Student: The target is a bacterial acylphosphatase, with this sequence: MTRSYHCVVTGKVQGVFFRAWVNDQAVALNLNGWVRNLNDGKIEVLLQGDEAKVAEMRTRLLVGPPLSQVADLKCEWMDYDTEHKGFEIR

The starting nanobody is: QLQLVESGGGLVQAGGSMRLSCAASGFSNILVMGWHRQAPGKQRELVAKIGSDLTSFDDSVKGRFTISRDNTKNTVYLQMNSLKVEDTAVYYCAAFTAYGSGTDSYWGQGTQVTVSS

Modelled complex:
Amino acid sequence: MTRSYHCVVTGKVQGVFFRAWVNDQAVALNLNGWVRNLNDGKIEVLLQGDEAKVAEMRTRLLVGPPLSQVADLKCEWMDYDTEHKGFEIR
Amino acid sequence: QLQLVESGGGLVQAGGSMRLSCAASGFSNILVMGWHRQAPGKQRELVAKIGSDLTSFDDSVKGRFTISRDNTKNTVYLQMNSLKVEDTAVYYCAAFTAYGSGTDSYWGQGTQVTVSS
Repeated sequence: MTRSYHCVVTGKVQGVFFRAWVNDQAVALNLNGWVRNLNDGKIEVLLQGDEAKVAEMRTRLLVGPPLSQVADLKCEWMDYDTEHKGFEIR
Repeated sequence: QLQLVESGGGLVQAGGSMRLSCAASGFSNILVMGWHRQAPGKQRELVAKIGSDLTSFDDSVKGRFTISRDNTKNTVYLQMNSLKVEDTAVYYCAAFTAYGSGTDSYWGQGTQVTVSS
């Protein structure tokens, strides 16, 4: 069984290297999943791994990279997602 | 009742230093704390924020401002050095908490920082 933490990031979050930064943070925390831009200007992140590391990643997403302004973060656990091997930018 | 109370603002000469504090009360779990500022006629902009160990600063304040957090007191501090007239603004404390599947943001009432030449 694979548990995934699905997050949507709102704010000034596209065009500021957010996805590359998320990839670096996720790799540093040994988390799997992916990050992508959404058409409405938001960013979508999927995280799998140790629950303590996922919680830290949530906090890091709220801080964000330089030049970003994160206004909101909505995350939920999903218990039926596919296992991801490694982290990728989509 | 959830509250963010800023203190430490006032008038300072250019080149001087000032330390802002923001105490949070009534919160059970604050993920991120930080500071924003709003100069007359401008939009509110990020100054600095801090999570557990990661910090972020606006480019205009890097090297001059530092941010720290005392999680036992739910208090965030902004040390402002080498102040410039351009730093004149109302400084707002911000806190971001977990709420259900999302996050909530909370803001203080602001403290005026005035930098005179």

All structures here, and all verdicts on whether a substitution helps, harms or makes no difference, are computed rather than measured.

What happens with S52H+S56Y+S101P in the binder?

Tutor: The calculation disfavors it. Two CDR2 serines become aromatic residues, and a CDR3 serine becomes a backbone-restricting proline. Neither the start nor this mutant can be placed reliably on the target, so no contacts explain the result. The start remains the running best.

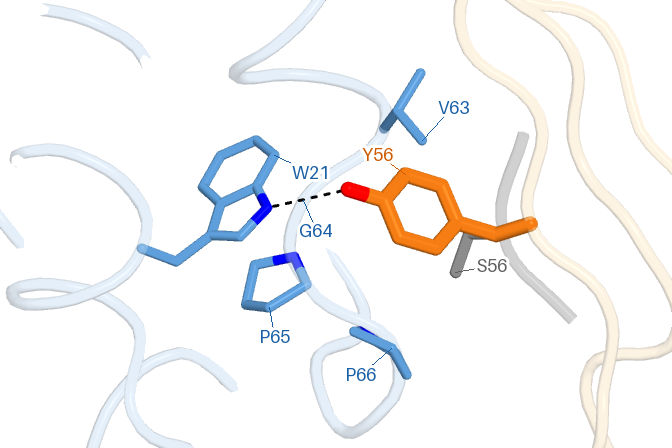
Binder S56Y near target W21, V63 and P66, with the old side chain gray, the new one orange and target residues blue. Here and below, any dashes link polar atoms that lie close in one sampled model; the text goes by what most predictions agree on, which may be fewer bonds.

Student: How about L54Y+S56A+F96Q?

Tutor: This mutant is less likely to bind than the start, by the model. CDR2 gains an aromatic ring at 54 and loses a hydroxyl at 56, while CDR3 trades a ring for a polar amide. Its position on the target is too uncertain to say which change matters.

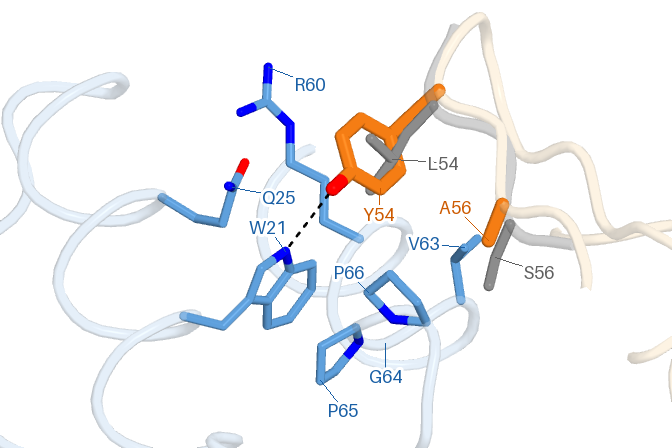
Binder L54Y+S56A, with target residues including W21, R60 and V63.

Student: What does L31Y do alone?

Tutor: It is predicted to be damaging. Because it comes alone, we can say that leucine is preferred to the larger, more polar tyrosine at this CDR1 position in the starting design. Without a dependable pose, the reason stays open.

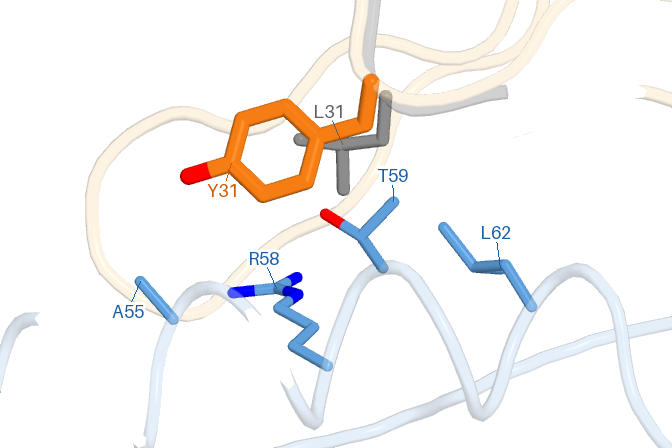
Binder L31Y beside target A55, R58, T59 and L62.

Student: And G51P+S52I+G102D?

Tutor: That combination is disfavored relative to the start. It removes a glycine from both CDR2 and CDR3 and makes position 52 hydrophobic. Replacing glycines narrows the shapes a loop can take, but there is no trustworthy complex to connect that to the outcome.

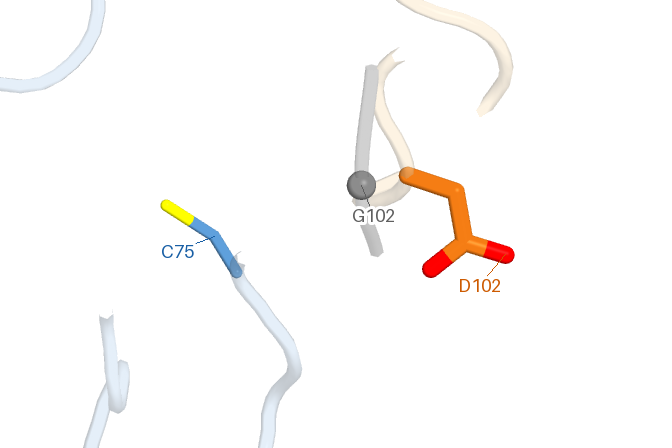
Binder G102D near target C75, with the old binder overlaid on the new pose.

Student: What about L31Y+F96Y+D104A?

Tutor: By the model, binding is again less likely. Alongside the CDR1 tyrosine, CDR3 gains a hydroxyl at 96 and loses a negative charge at 104. These additions fail to rescue L31Y, and the binding geometry remains unresolved.

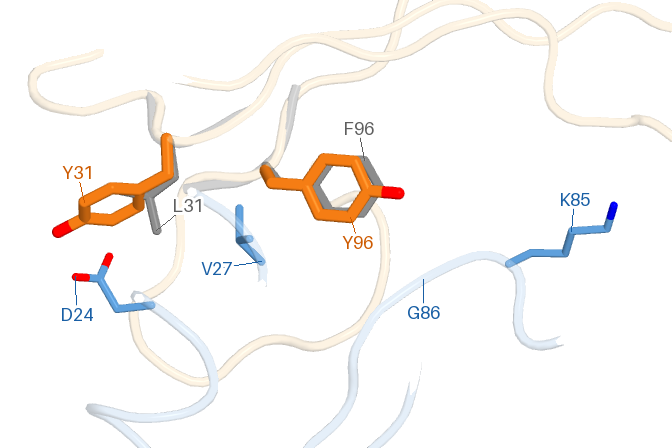
Binder L31Y+F96Y with target D24, V27, K85 and G86, the old binder superposed on the new pose.

Student: How does L54F+S56D+G102E fare?

Tutor: The calculation favors the start over it. The mutant puts a phenyl ring in CDR2 and an acidic side chain in each of CDR2 and CDR3. It has no credible placement either, so I cannot point to a contact as the cause.

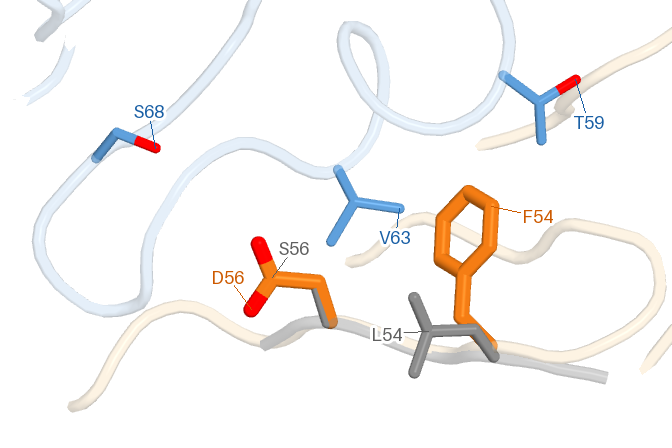
Binder L54F+S56D with target T59, V63 and S68, the old binder overlaid on the new pose.

Student: What comes of S101D+T103V?

Tutor: The modelled interface improves, and this becomes the running best. There is now a pose worth reading, with both CDR3 residues touching the target. Binder D101 hydrogen-bonds through its backbone to target Y5 and rests against E76. Binder V103 lies against R58 and L62 on a target helix. Valine has a methyl where threonine has a hydroxyl, which plausibly suits the leucine and the hydrocarbon stretch of the arginine, though this pair alone cannot divide the credit.

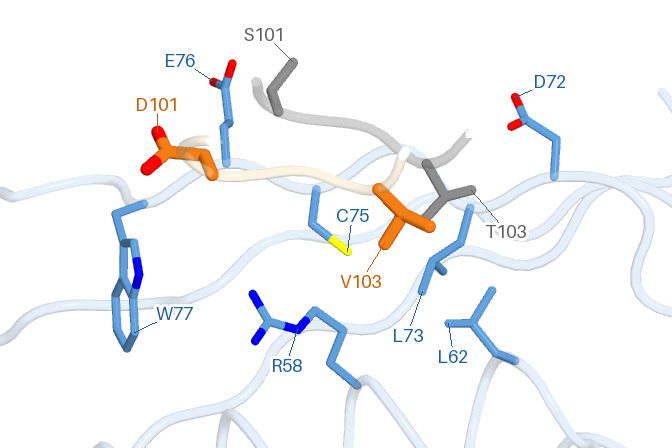
Binder S101D+T103V, with target residues including R58, L62, E76 and W77.

Student: Building on that, what does G51T+V103K do?

Tutor: It is predicted to be severely damaging. In the running best, binder G51 only grazes target T59 and V63, while V103 sits against target R58 and L62. The mutant no longer has a reliable pose. Lysine would bring a positive charge beside an arginine and a leucine, a likely mismatch, but the threonine in CDR2 could contribute too.

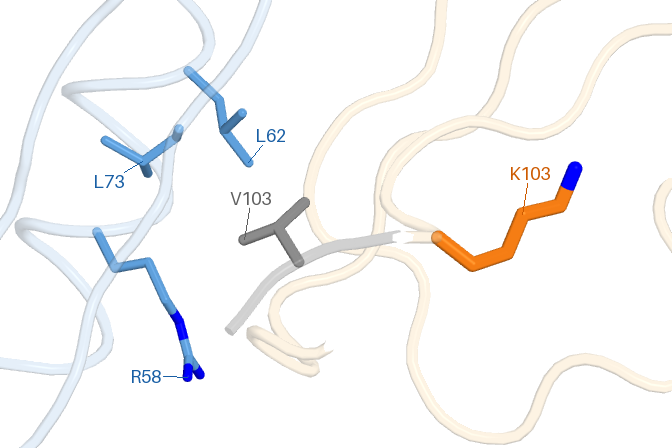
Binder V103K near target R58, L62 and L73, with the mutant overlaid on the earlier design's pose.

Student: And L31Y+S52N?

Tutor: The calculation strongly disfavors it. Beforehand, binder L31 nestles against target R58 and L62, and binder S52 hydrogen-bonds to target E56. Afterwards, the placement is too uncertain to assign contacts. Tyrosine may fit poorly against that helix, in keeping with its earlier showing alone, but its effect here cannot be separated from the asparagine's.

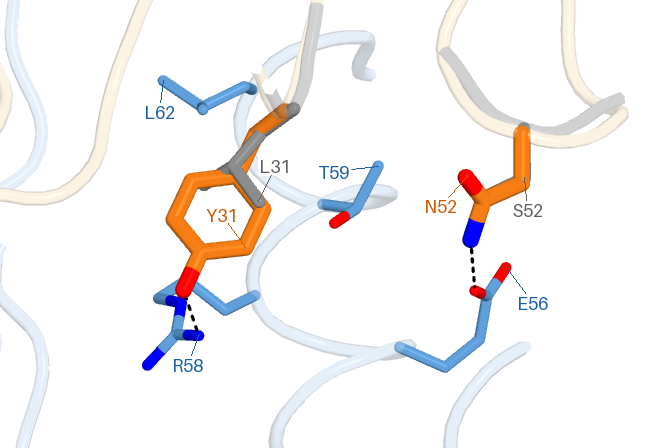
Binder L31Y+S52N with target E56, R58, T59 and L62.

Student: What is the verdict on V32L?

Tutor: The mutant is far less likely to bind, by the model. Binder V32 in CDR1 contacts target L62, and with leucine there the model cannot settle on a pose. Leucine is just one carbon larger and branches farther from the backbone, so the position seems to need a particular shape as well as hydrophobicity.

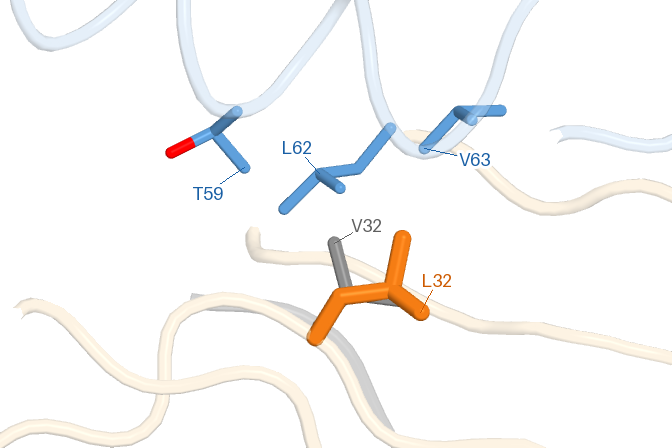
Binder V32L beside target T59, L62 and V63.

Student: What happens with D101S?

Tutor: It is predicted to be advantageous and is carried forward. Serine keeps the backbone hydrogen bond to target Y5 but gives up the contact with E76. Elsewhere, binder K49 gains a hydrogen bond to the backbone of target V70. That bond, or removing a charge near the acidic E76, might explain the gain. The running best now differs from the start only by T103V, so that substitution is favored in its own right.

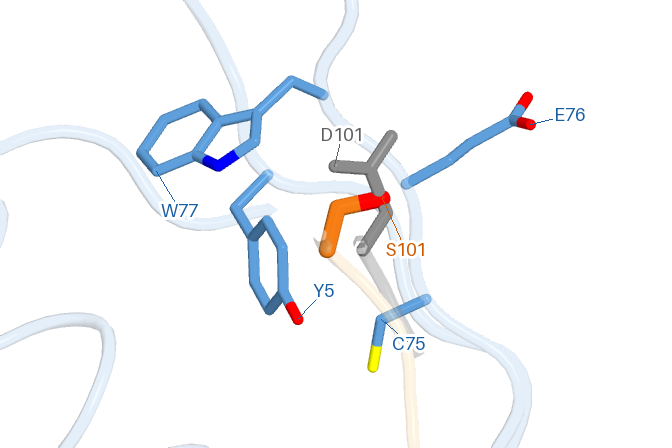
Binder D101S with target Y5, C75, E76 and W77.

Student: How about S56V+A98P+S101D?

Tutor: The modelled interface improves greatly, making this the running best. Binder S56 merely brushes target V63 and S68, whereas valine packs against V63, and binder V32 now reaches V63 as well. D101 keeps the bond to target Y5, contacts E76 and W77, and hydrogen-bonds to the W77 backbone. Binder position 98 hardly meets target R58 as either alanine or proline, so any benefit there may come from stiffening CDR3. Since serine beats aspartate at 101 in the previous comparison, aspartate's value may depend on its companions. None of the three can claim the gain alone.

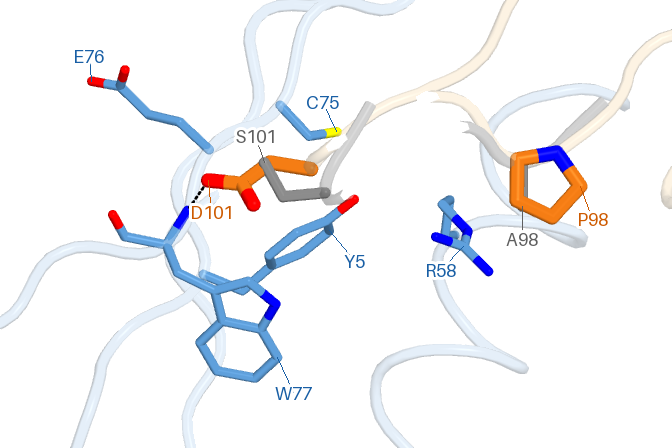
Binder A98P+S101D with target Y5, R58, C75, E76 and W77.

Student: What does S52H do to that design?

Tutor: It makes binding less likely, by the model. The serine's hydrogen bond to target E56 disappears, and histidine makes only glancing contact with E56 and T59. A small hydroxyl apparently reaches the carboxylate at an angle the bulkier ring cannot match.

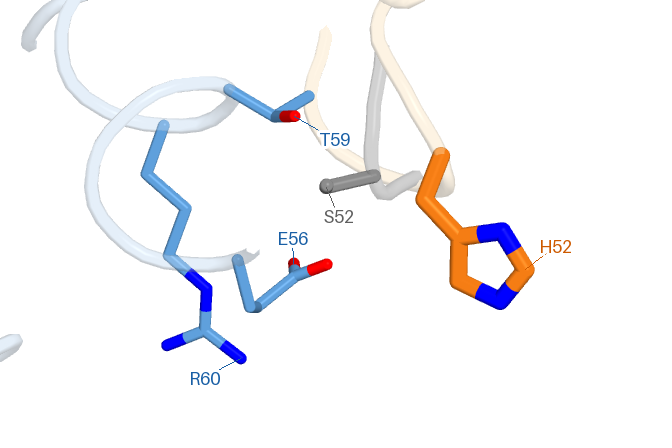
Binder S52H near target E56, T59 and R60.

Student: And V56N+D101S?

Tutor: The modelled interface deteriorates sharply. Binder N56 still touches target V63 and even adds hydrogen bonds to the backbone of V63, P65 and S68. S101 keeps the bond to target Y5 and gains one to the C75 backbone, but loses E76 and W77. Binder L31 also parts from target T59. New hydrogen bonds need not repay the cost of taking polar groups out of water, which may matter here, although either substitution could be responsible.

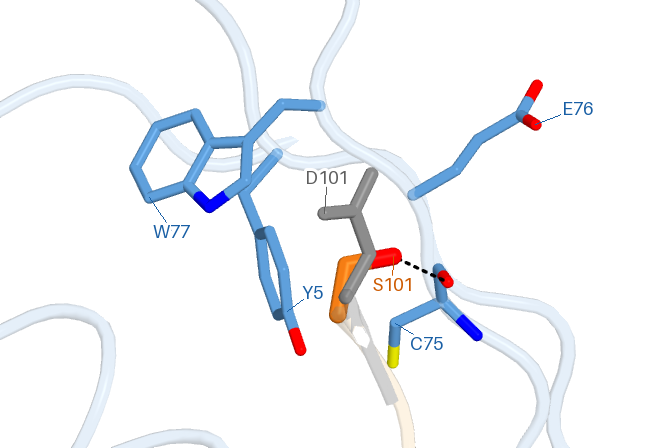
Binder D101S alongside target Y5, C75, E76 and W77.

Student: What about G51H?

Tutor: It is predicted to be tolerated, with no real gain, so the running best keeps glycine. Where glycine skims target T59 and V63, histidine leans on T59 and hydrogen-bonds to E56. Meanwhile, binder S52 loses its own bond to E56. One partner replaces another, which probably explains the even result.

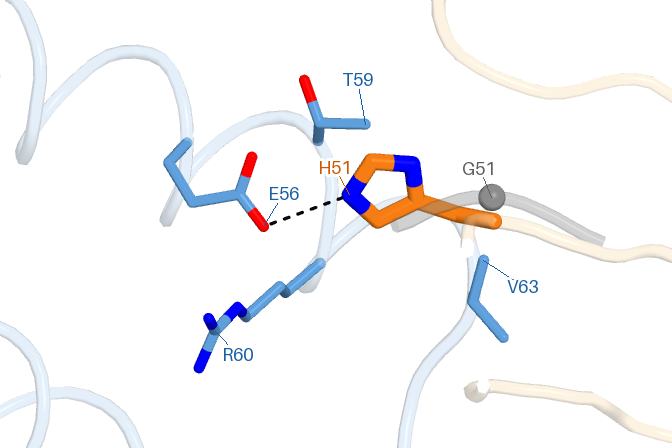
Binder G51H with target E56, T59, R60 and V63.

Student: How does D101S+V103T compare?

Tutor: It is heavily disfavored by the calculation. Binder residue 101 leaves target Y5, E76 and W77, instead touching K74 and forming a backbone-to-backbone hydrogen bond with C75. Threonine at 103 retains target L62 but loses R58. This agrees with the earlier preference for valine, though the rearrangement at 101 may share the blame.

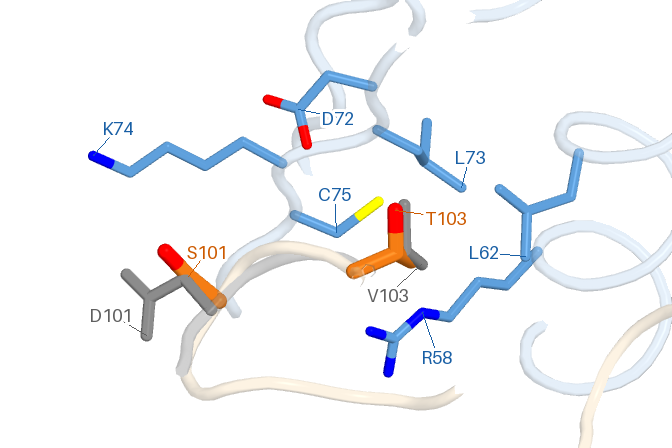
Binder D101S+V103T with target residues including R58, L62, K74 and C75, the old binder overlaid on the new pose.

Student: What does S52N+L54N+G102R give?

Tutor: A design much less likely to bind, by the model. Binder N52 preserves the hydrogen bond to target E56. At 54, leucine lies against target R60 and V63, while asparagine keeps only V63. Binder G102 lightly touches target Y5, R58 and C75, and arginine just grazes C75. Binder L31 also loses target T59. Thinner packing along the helix is a reasonable explanation, but the three effects cannot be untangled.

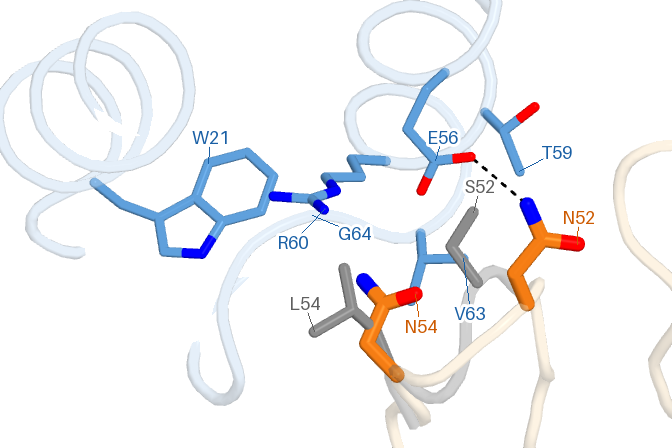
Binder S52N+L54N, with target residues including E56, T59, R60 and V63.

Student: Which design comes out best overall?

Tutor: The one carrying S56V+A98P+S101D+T103V, which the calculation strongly favors over the start and whose interface is predicted with confidence. Its sequence is: QLQLVESGGGLVQAGGSMRLSCAASGFSNILVMGWHRQAPGKQRELVAKIGSDLTVFDDSVKGRFTISRDNTKNTVYLQMNSLKVEDTAVYYCAAFTPYGDGVDSYWGQGTQVTVSS

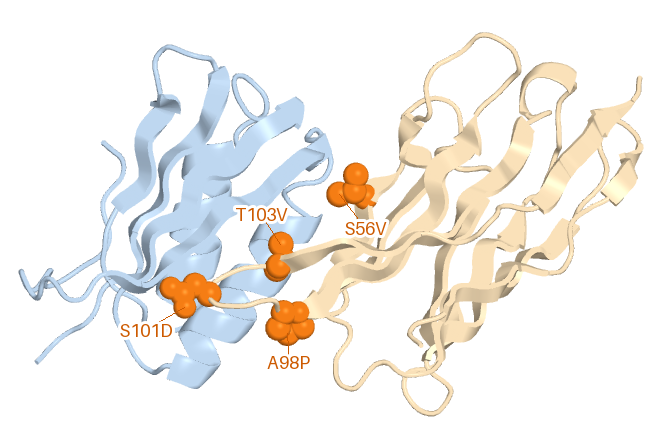
The whole final complex, with the target pale blue, the binder pale orange and side chains that differ from the start as orange spheres.

Student: So what does this target want from a binder?

Tutor: The predictions favor aliphatic side chains against the target helix, especially around L62 and V63. Binder L31 and V103 cover target R58 and L62, V32 spans L62 and V63, and binder L54 and V56 meet V63. Isolated comparisons support leucine at 31 and valine at 32 and 103, while the evidence for 54 and 56 comes from combinations.

Polar contacts surround that patch. A small hydrogen-bond donor at binder 52 suits target E56. Binder K49 bonds to the backbone of target L62 and V70, while binder D58 and framework L46 meet target Q69, though those three binder positions are never varied. At binder 101, the backbone engages target Y5 and aspartate reaches W77 in the best design, but serine is preferred before V56 and P98 are present.

The predictions argue against tyrosine at binder 31, leucine at 32 and histidine at 52, although histidine is tolerated next door at 51. Less directly, they also discourage polar or charged replacements at 54, 56 and 103, even where these add hydrogen bonds.